The target is a putative phosphoglycerate mutase from Brevibacteriaceae.

Target sequence: MTAQTVILWRHGQTTFNNTGKFQGHIDTELDDSGRAQVRRSAPVIASARPVRIVTSDLRRATQTAAALAELVHIEPESDSRLRETAYGKWEGLTRAEVQQRWPDELTSWTGGNDDPTHGGESRRSSATRVADAIKEYIASTAGGTLVVVGHGGSLRGAVGQLLELPLSSWDRFAVPQNSYWAVLEQRRQGLTLTQFNLGPGVVAD

Starting nanobody, numbered sequentially along the chain: QVQLVESGGGLVQPGRSLRLSCAASGYTISTSAMAWYRQAPGKQRELVASIISNGNTYYADSVKGRFTISRDNGKNTVYLQMNSLKPEDTAVYYCNVALKDYWGQGTQVTVSS

All structures and binding changes here come from computer predictions for each variant, and none has been measured.

Problem: If we make Y58F/L99V in the nanobody, do we lose affinity?

Solution: No, we are predicted to gain it. In CDR2, F58 still rests against the target's R52 but gives up the tyrosine's contacts with T141 and A142. In CDR3, the shorter V99 lies against the target's helix at K135 and E136, as leucine did. These contacts don't explain the gain, and this step cannot separate the mutations. The pair enters the working design.

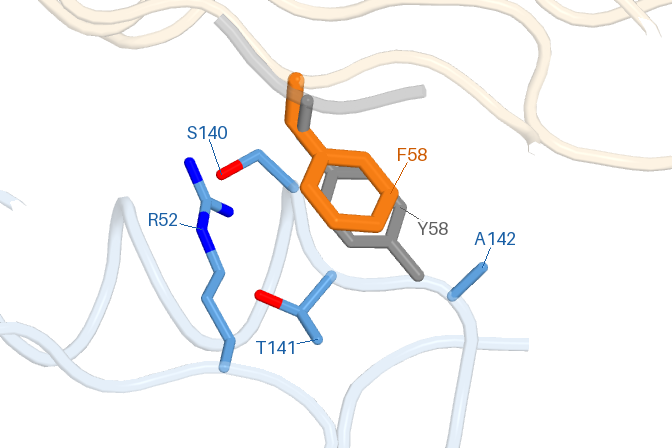
Y58F beside the target's R52, T141 and A142, with the old side chain gray, the new one orange and target residues blue. These views use one predicted model apiece and draw its polar contacts as dashes; only those that persist from model to model count as bonds in the text.

Problem: Can I order S32A/V99P without worrying about losing binding?

Solution: No, binding likely drops sharply, and the model finds no convincing complex. S32, in CDR1, only grazes the target's E136, while V99 sits against K135 and E136. Proline may distort CDR3, though the lost serine hydroxyl could also matter. We keep the working design.

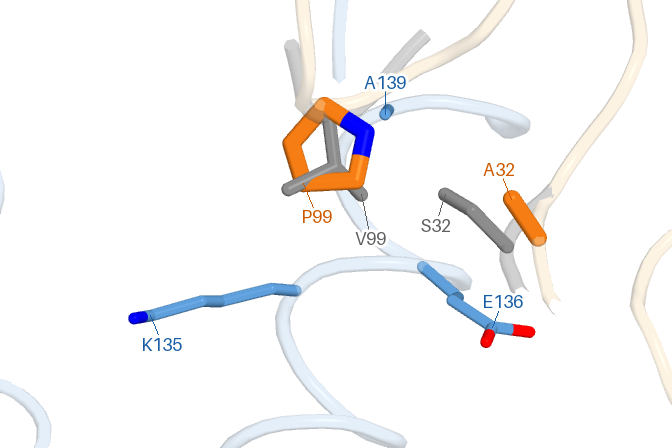
S32A/V99P near the target's K135, E136 and A139.

Problem: Can you tell me whether N56S/F58Y improves or worsens binding to the target?

Solution: It worsens predicted binding greatly, leaving no reliable placement for the nanobody. N56, in CDR2, hydrogen-bonds to the target's Y137 and the backbone of S78, and serine may be too short to bridge them. F58Y changes the ring beside the target's R52 at the same time, so the cause is open. Neither mutation is kept.

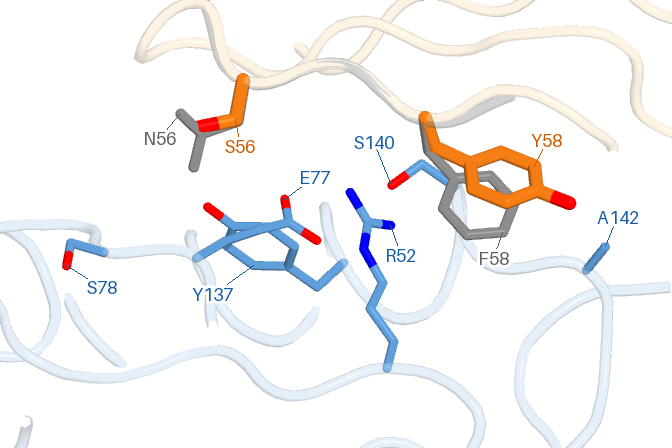
N56S/F58Y laid onto the earlier pose, near the target's R52, S78 and Y137.

Problem: Could S32R/S50D cost the binder some of its grip on the target?

Solution: Yes, the modelled grip loosens badly, and no dependable complex forms. S50, in CDR2, nestles against the target's S140 and hydrogen-bonds to its backbone. Aspartate would push a charge into that close contact, while R32 adds bulk near the target's E136. Either could be responsible, and we drop both.

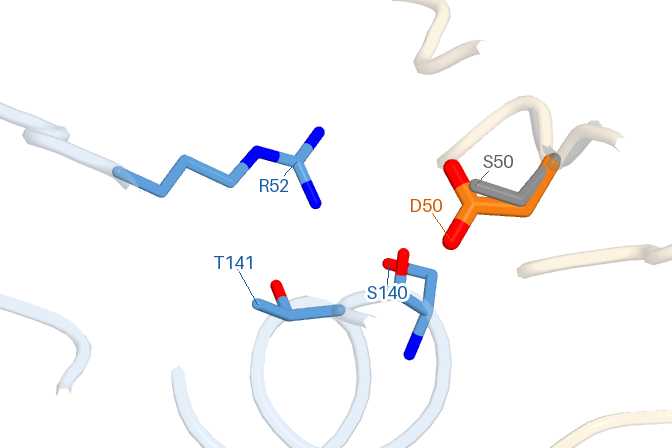
S50D laid onto the earlier pose, beside the target's S140 and T141.

Problem: Is F58Y alone harmful or helpful to the complex with the target?

Solution: Helpful, the model says. The restored tyrosine keeps the contact with the target's R52 and regains T141 and A142, presumably because its hydroxyl extends toward that loop. It joins the working design, which now differs from the start only by L99V. Valine therefore earns the credit for the first step, and N56S looks like the culprit in the third.

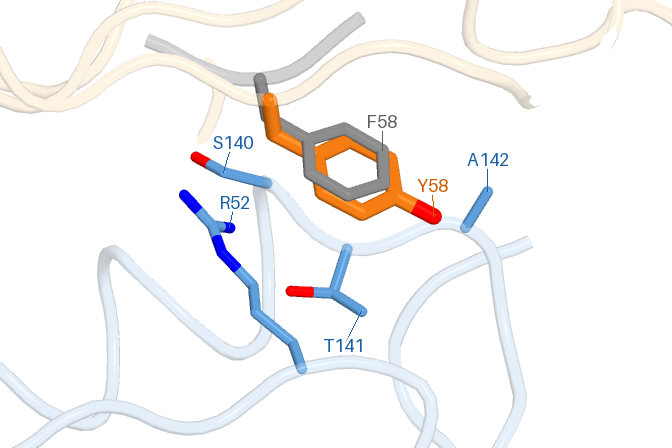
F58Y beside the target's R52, T141 and A142.

Problem: Say we engineered T31S/I52V into the binder. Gain, loss, or no real change in binding?

Solution: A large predicted gain. In CDR1, S31 brushes the target's E136 as lightly as threonine did. In CDR2, V52 keeps isoleucine's contacts with E136 and Y137. Nearby, the binder's N54 trades a hydrogen bond to the target's Y137 for one to the backbone of S78. The smaller side chains may let the loops settle more comfortably, but neither gets individual credit. Both go into the working design.

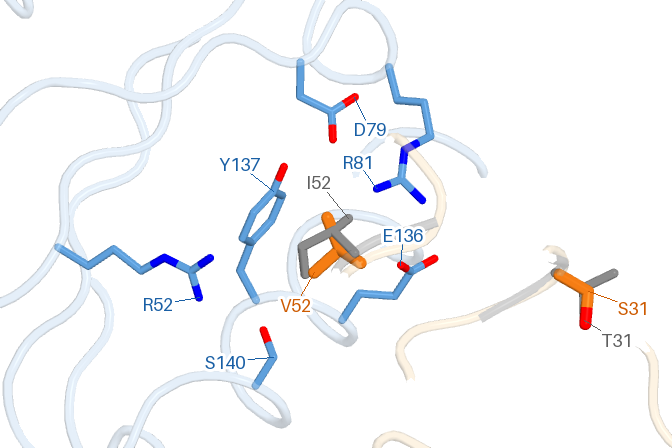
T31S/I52V near the target's D79, R81, E136 and Y137.

Problem: If we make S53L/Y58N, do we lose affinity?

Solution: Yes, predicted affinity falls steeply. S53, in CDR2, hydrogen-bonds through its hydroxyl to the target's R81 and E136. Leucine cannot, although it touches E136 and keeps the backbone bond to it. N58 still meets the target's R52 and bonds to the backbone of S140, but loses T141 and A142, including tyrosine's hydrogen bond to the A142 backbone. An added contact between the binder's V99 and the target's K135 evidently fails to compensate, and we discard the pair.

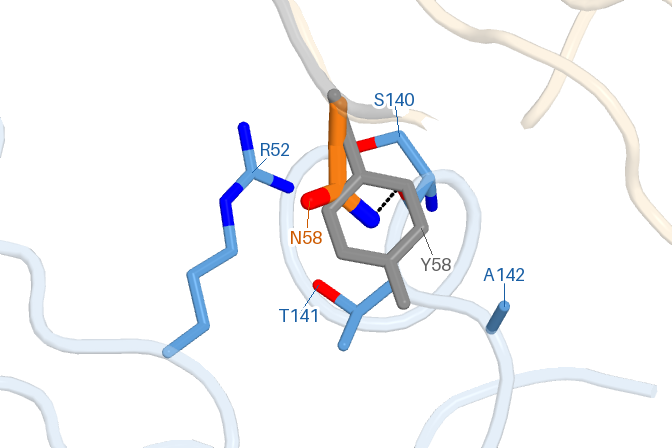
Y58N beside the target's R52, S140, T141 and A142.

Problem: Can I order Y58K without worrying about losing binding?

Solution: No, expect a severe drop, with no trustworthy binding mode. Tyrosine spans the target's R52, T141 and A142. Lysine removes that broad ring and brings a positive charge close to R52, which probably repels it. Y58 stays.

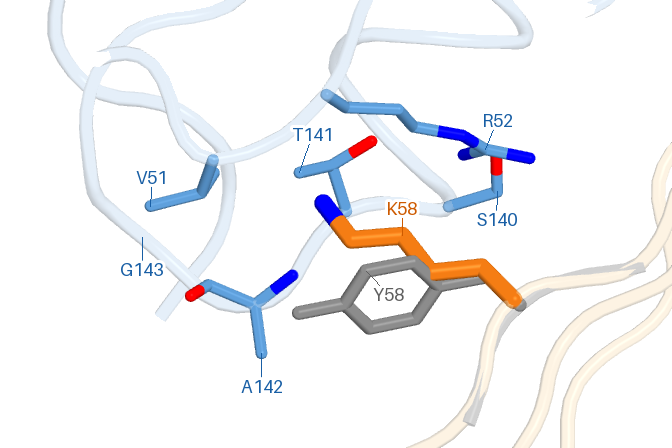
Y58K laid onto the earlier pose, near the target's R52, T141 and A142.

Problem: Can you tell me whether S32R alone improves or worsens binding?

Solution: It worsens it in the model. Arginine might seem a natural partner for the target's E136, which S32 grazes, but it finds no stable contact. The binder's A98 also loses touch with the target's A139, hinting at a shifted fit. We keep S32. This loss is milder than that of S32R/S50D, suggesting the aspartate did harm too, although the working design has since changed.

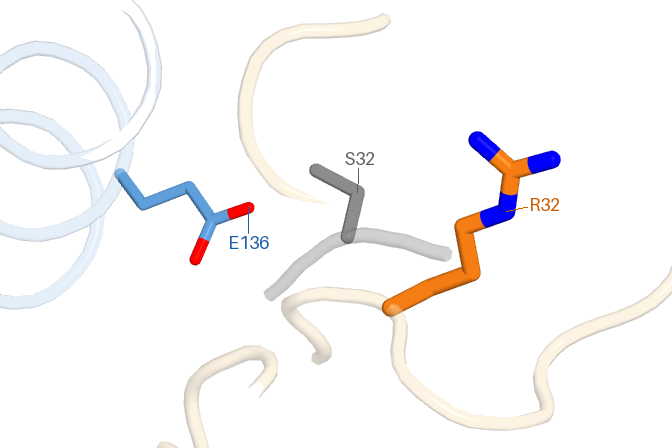
S32R near the target's E136.

Problem: Could S32H/V99Y cost the binder some of its grip?

Solution: Yes, the predicted grip is much weaker. H32 only skims the target's E136, like serine, and Y99 leans on E136, like valine. The contacts offer no clear explanation, though the rings add bulk without finding new partners. The working design is unchanged.

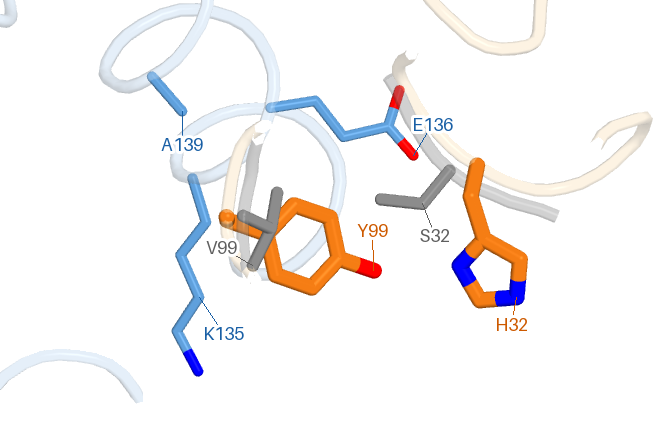
S32H/V99Y near the target's K135, E136 and A139.

Problem: Is A33I/S53N harmful or helpful to the complex?

Solution: Very harmful in the prediction, which yields no credible complex. A33, in CDR1, sits against the target's E136 and hydrogen-bonds to it through its own backbone, so isoleucine may crowd it. Asparagine at 53 remains polar but may be too long to reproduce serine's bonds to the target's R81 and E136. We adopt neither.

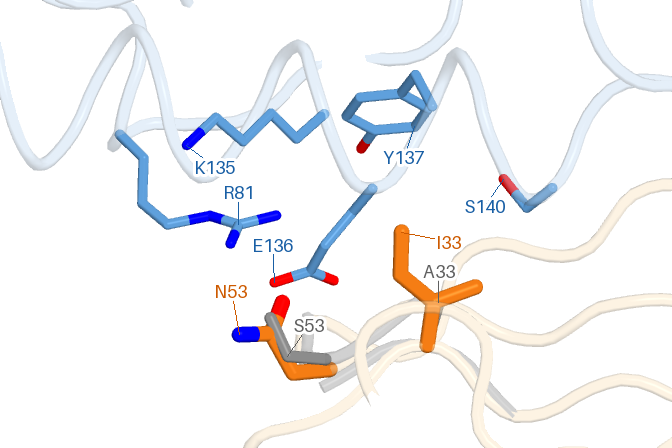
A33I/S53N laid onto the earlier pose, around the target's R81 and E136.

Problem: Say we engineered S50L into the binder. Gain, loss, or no real change?

Solution: A heavy predicted loss, with the nanobody no longer placed reliably. Leucine cannot make serine's hydrogen bond to the backbone of the target's S140, and it probably needs more room than this spot offers. S50 stays.

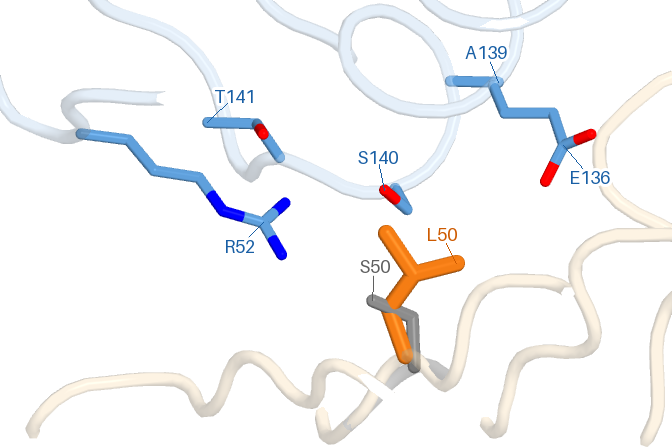
S50L laid onto the earlier pose, beside the target's S140 and T141.

Problem: If we make S50Q/A98M, do we lose affinity?

Solution: Yes, computed affinity falls a long way, and no convincing complex emerges. Both mutations lengthen small residues that touch the target's helix, S50 at S140 and A98, in CDR3, at A139. Glutamine can still hydrogen-bond, so crowding is a plausible cause, though we cannot say at which position. We leave both out.

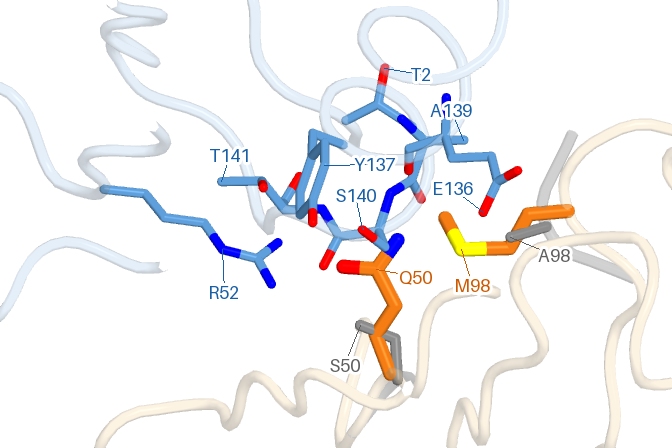
S50Q/A98M laid onto the earlier pose, near the target's A139 and S140.

Problem: Can I order A98I without worrying about losing binding?

Solution: No, binding is expected to drop substantially. Isoleucine keeps alanine's contact with the target's A139 and adds S140, but the binder's S53 loses its hydrogen bond to the target's R81. The larger side chain may lever the binder out of position, so extra packing here has a cost elsewhere. We retain A98.

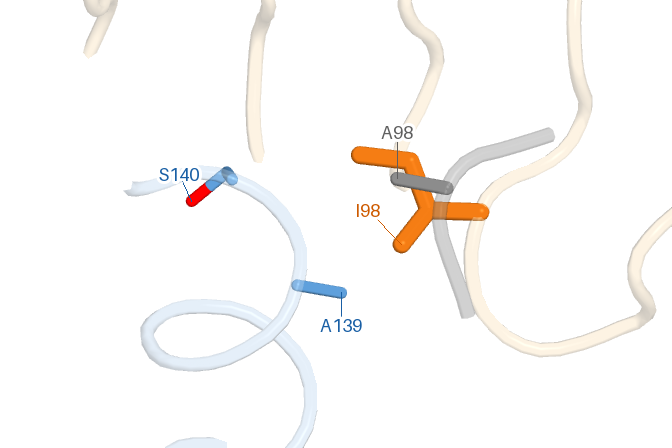
A98I against the target's A139 and S140.

Problem: Can you tell me whether A33S improves or worsens binding?

Solution: It worsens modelled binding considerably. Alanine's close contact and backbone hydrogen bond with the target's E136 give way to faint touches on E136 and S140. The binder's N54 also switches from the target's S78 backbone back to Y137. Even an added hydroxyl seems enough to unsettle this fit, and A33 stays.

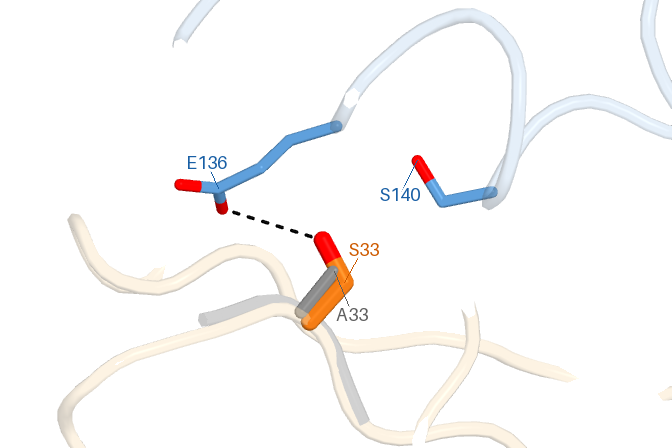
A33S beside the target's E136 and S140.

Problem: Could A33Y/S53D cost the binder some of its grip?

Solution: Yes, the predicted grip weakens drastically, and the model cannot settle on a complex. Tyrosine puts a large ring where A33 meets the target's E136. Aspartate at 53 could pair with the target's R81, but it would also face the negative E136, to which serine bonds. Crowding, repulsion or both may be at work, and we keep neither mutation.

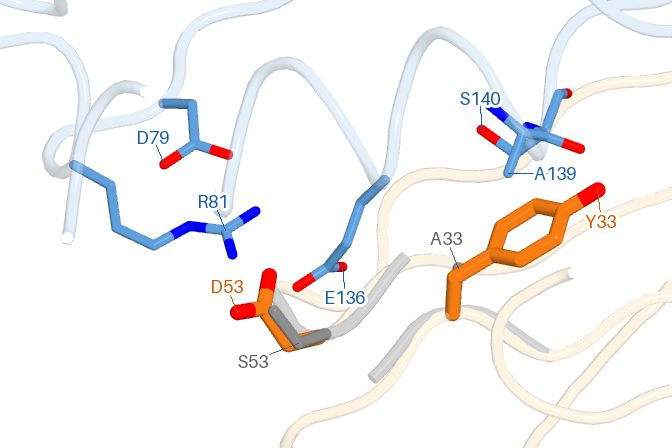
A33Y/S53D laid onto the earlier pose, near the target's D79, R81 and E136.

Problem: Is N54D harmful or helpful to the complex?

Solution: Strongly harmful, as modelled, with no dependable docking. N54, in CDR2, rests on the target's D79 and hydrogen-bonds to it and to the backbone of S78. Aspartate has nearly the same shape, but it lacks the amide's hydrogen donors and sets a negative charge against D79, which likely explains the loss. N54 stays.

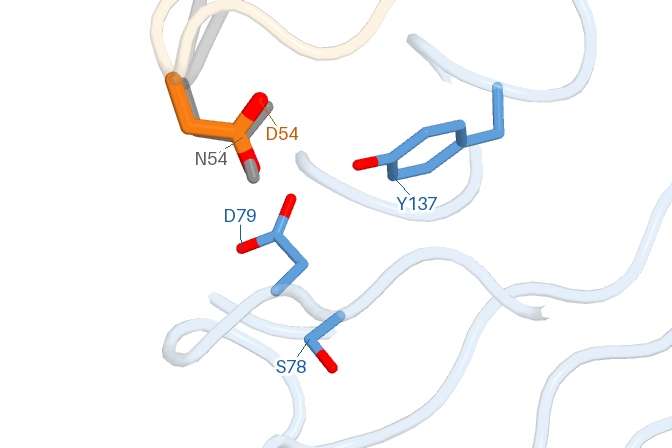
N54D laid onto the earlier pose, beside the target's S78 and D79.

The best design is the start plus T31S/I52V/L99V, with a confidently modelled interface and much better predicted binding: QVQLVESGGGLVQPGRSLRLSCAASGYTISSSAMAWYRQAPGKQRELVASIVSNGNTYYADSVKGRFTISRDNGKNTVYLQMNSLKPEDTAVYYCNVAVKDYWGQGTQVTVSS

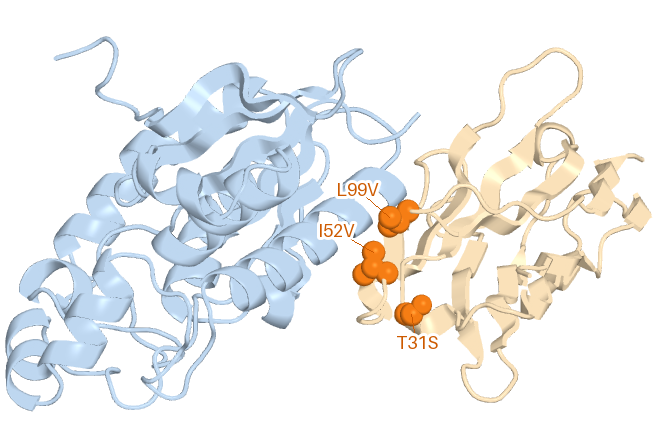
The final complex, with the target pale blue, the binder pale orange and side chains that differ from the start as orange spheres.

Against the target's helix from K135 to S140, the predictions favor small binder side chains: alanine at 33 and 98, serine at 50, and valine at 99. They also favor V52 together with S31. The framework's L47, never varied, covers the target's S140 to A142.

In CDR2, they favor neutral hydrogen-bonding groups: S53 for the target's R81 and E136, N54 for S78 and D79, and N56 for S78 and Y137. At binder position 58, they prefer a tyrosine reaching from the target's R52 to A142.

They argue against enlarging binder residues 32, 33, 50 or 98, and against placing like charges together, as with D54 beside the target's D79 or K58 beside its R52.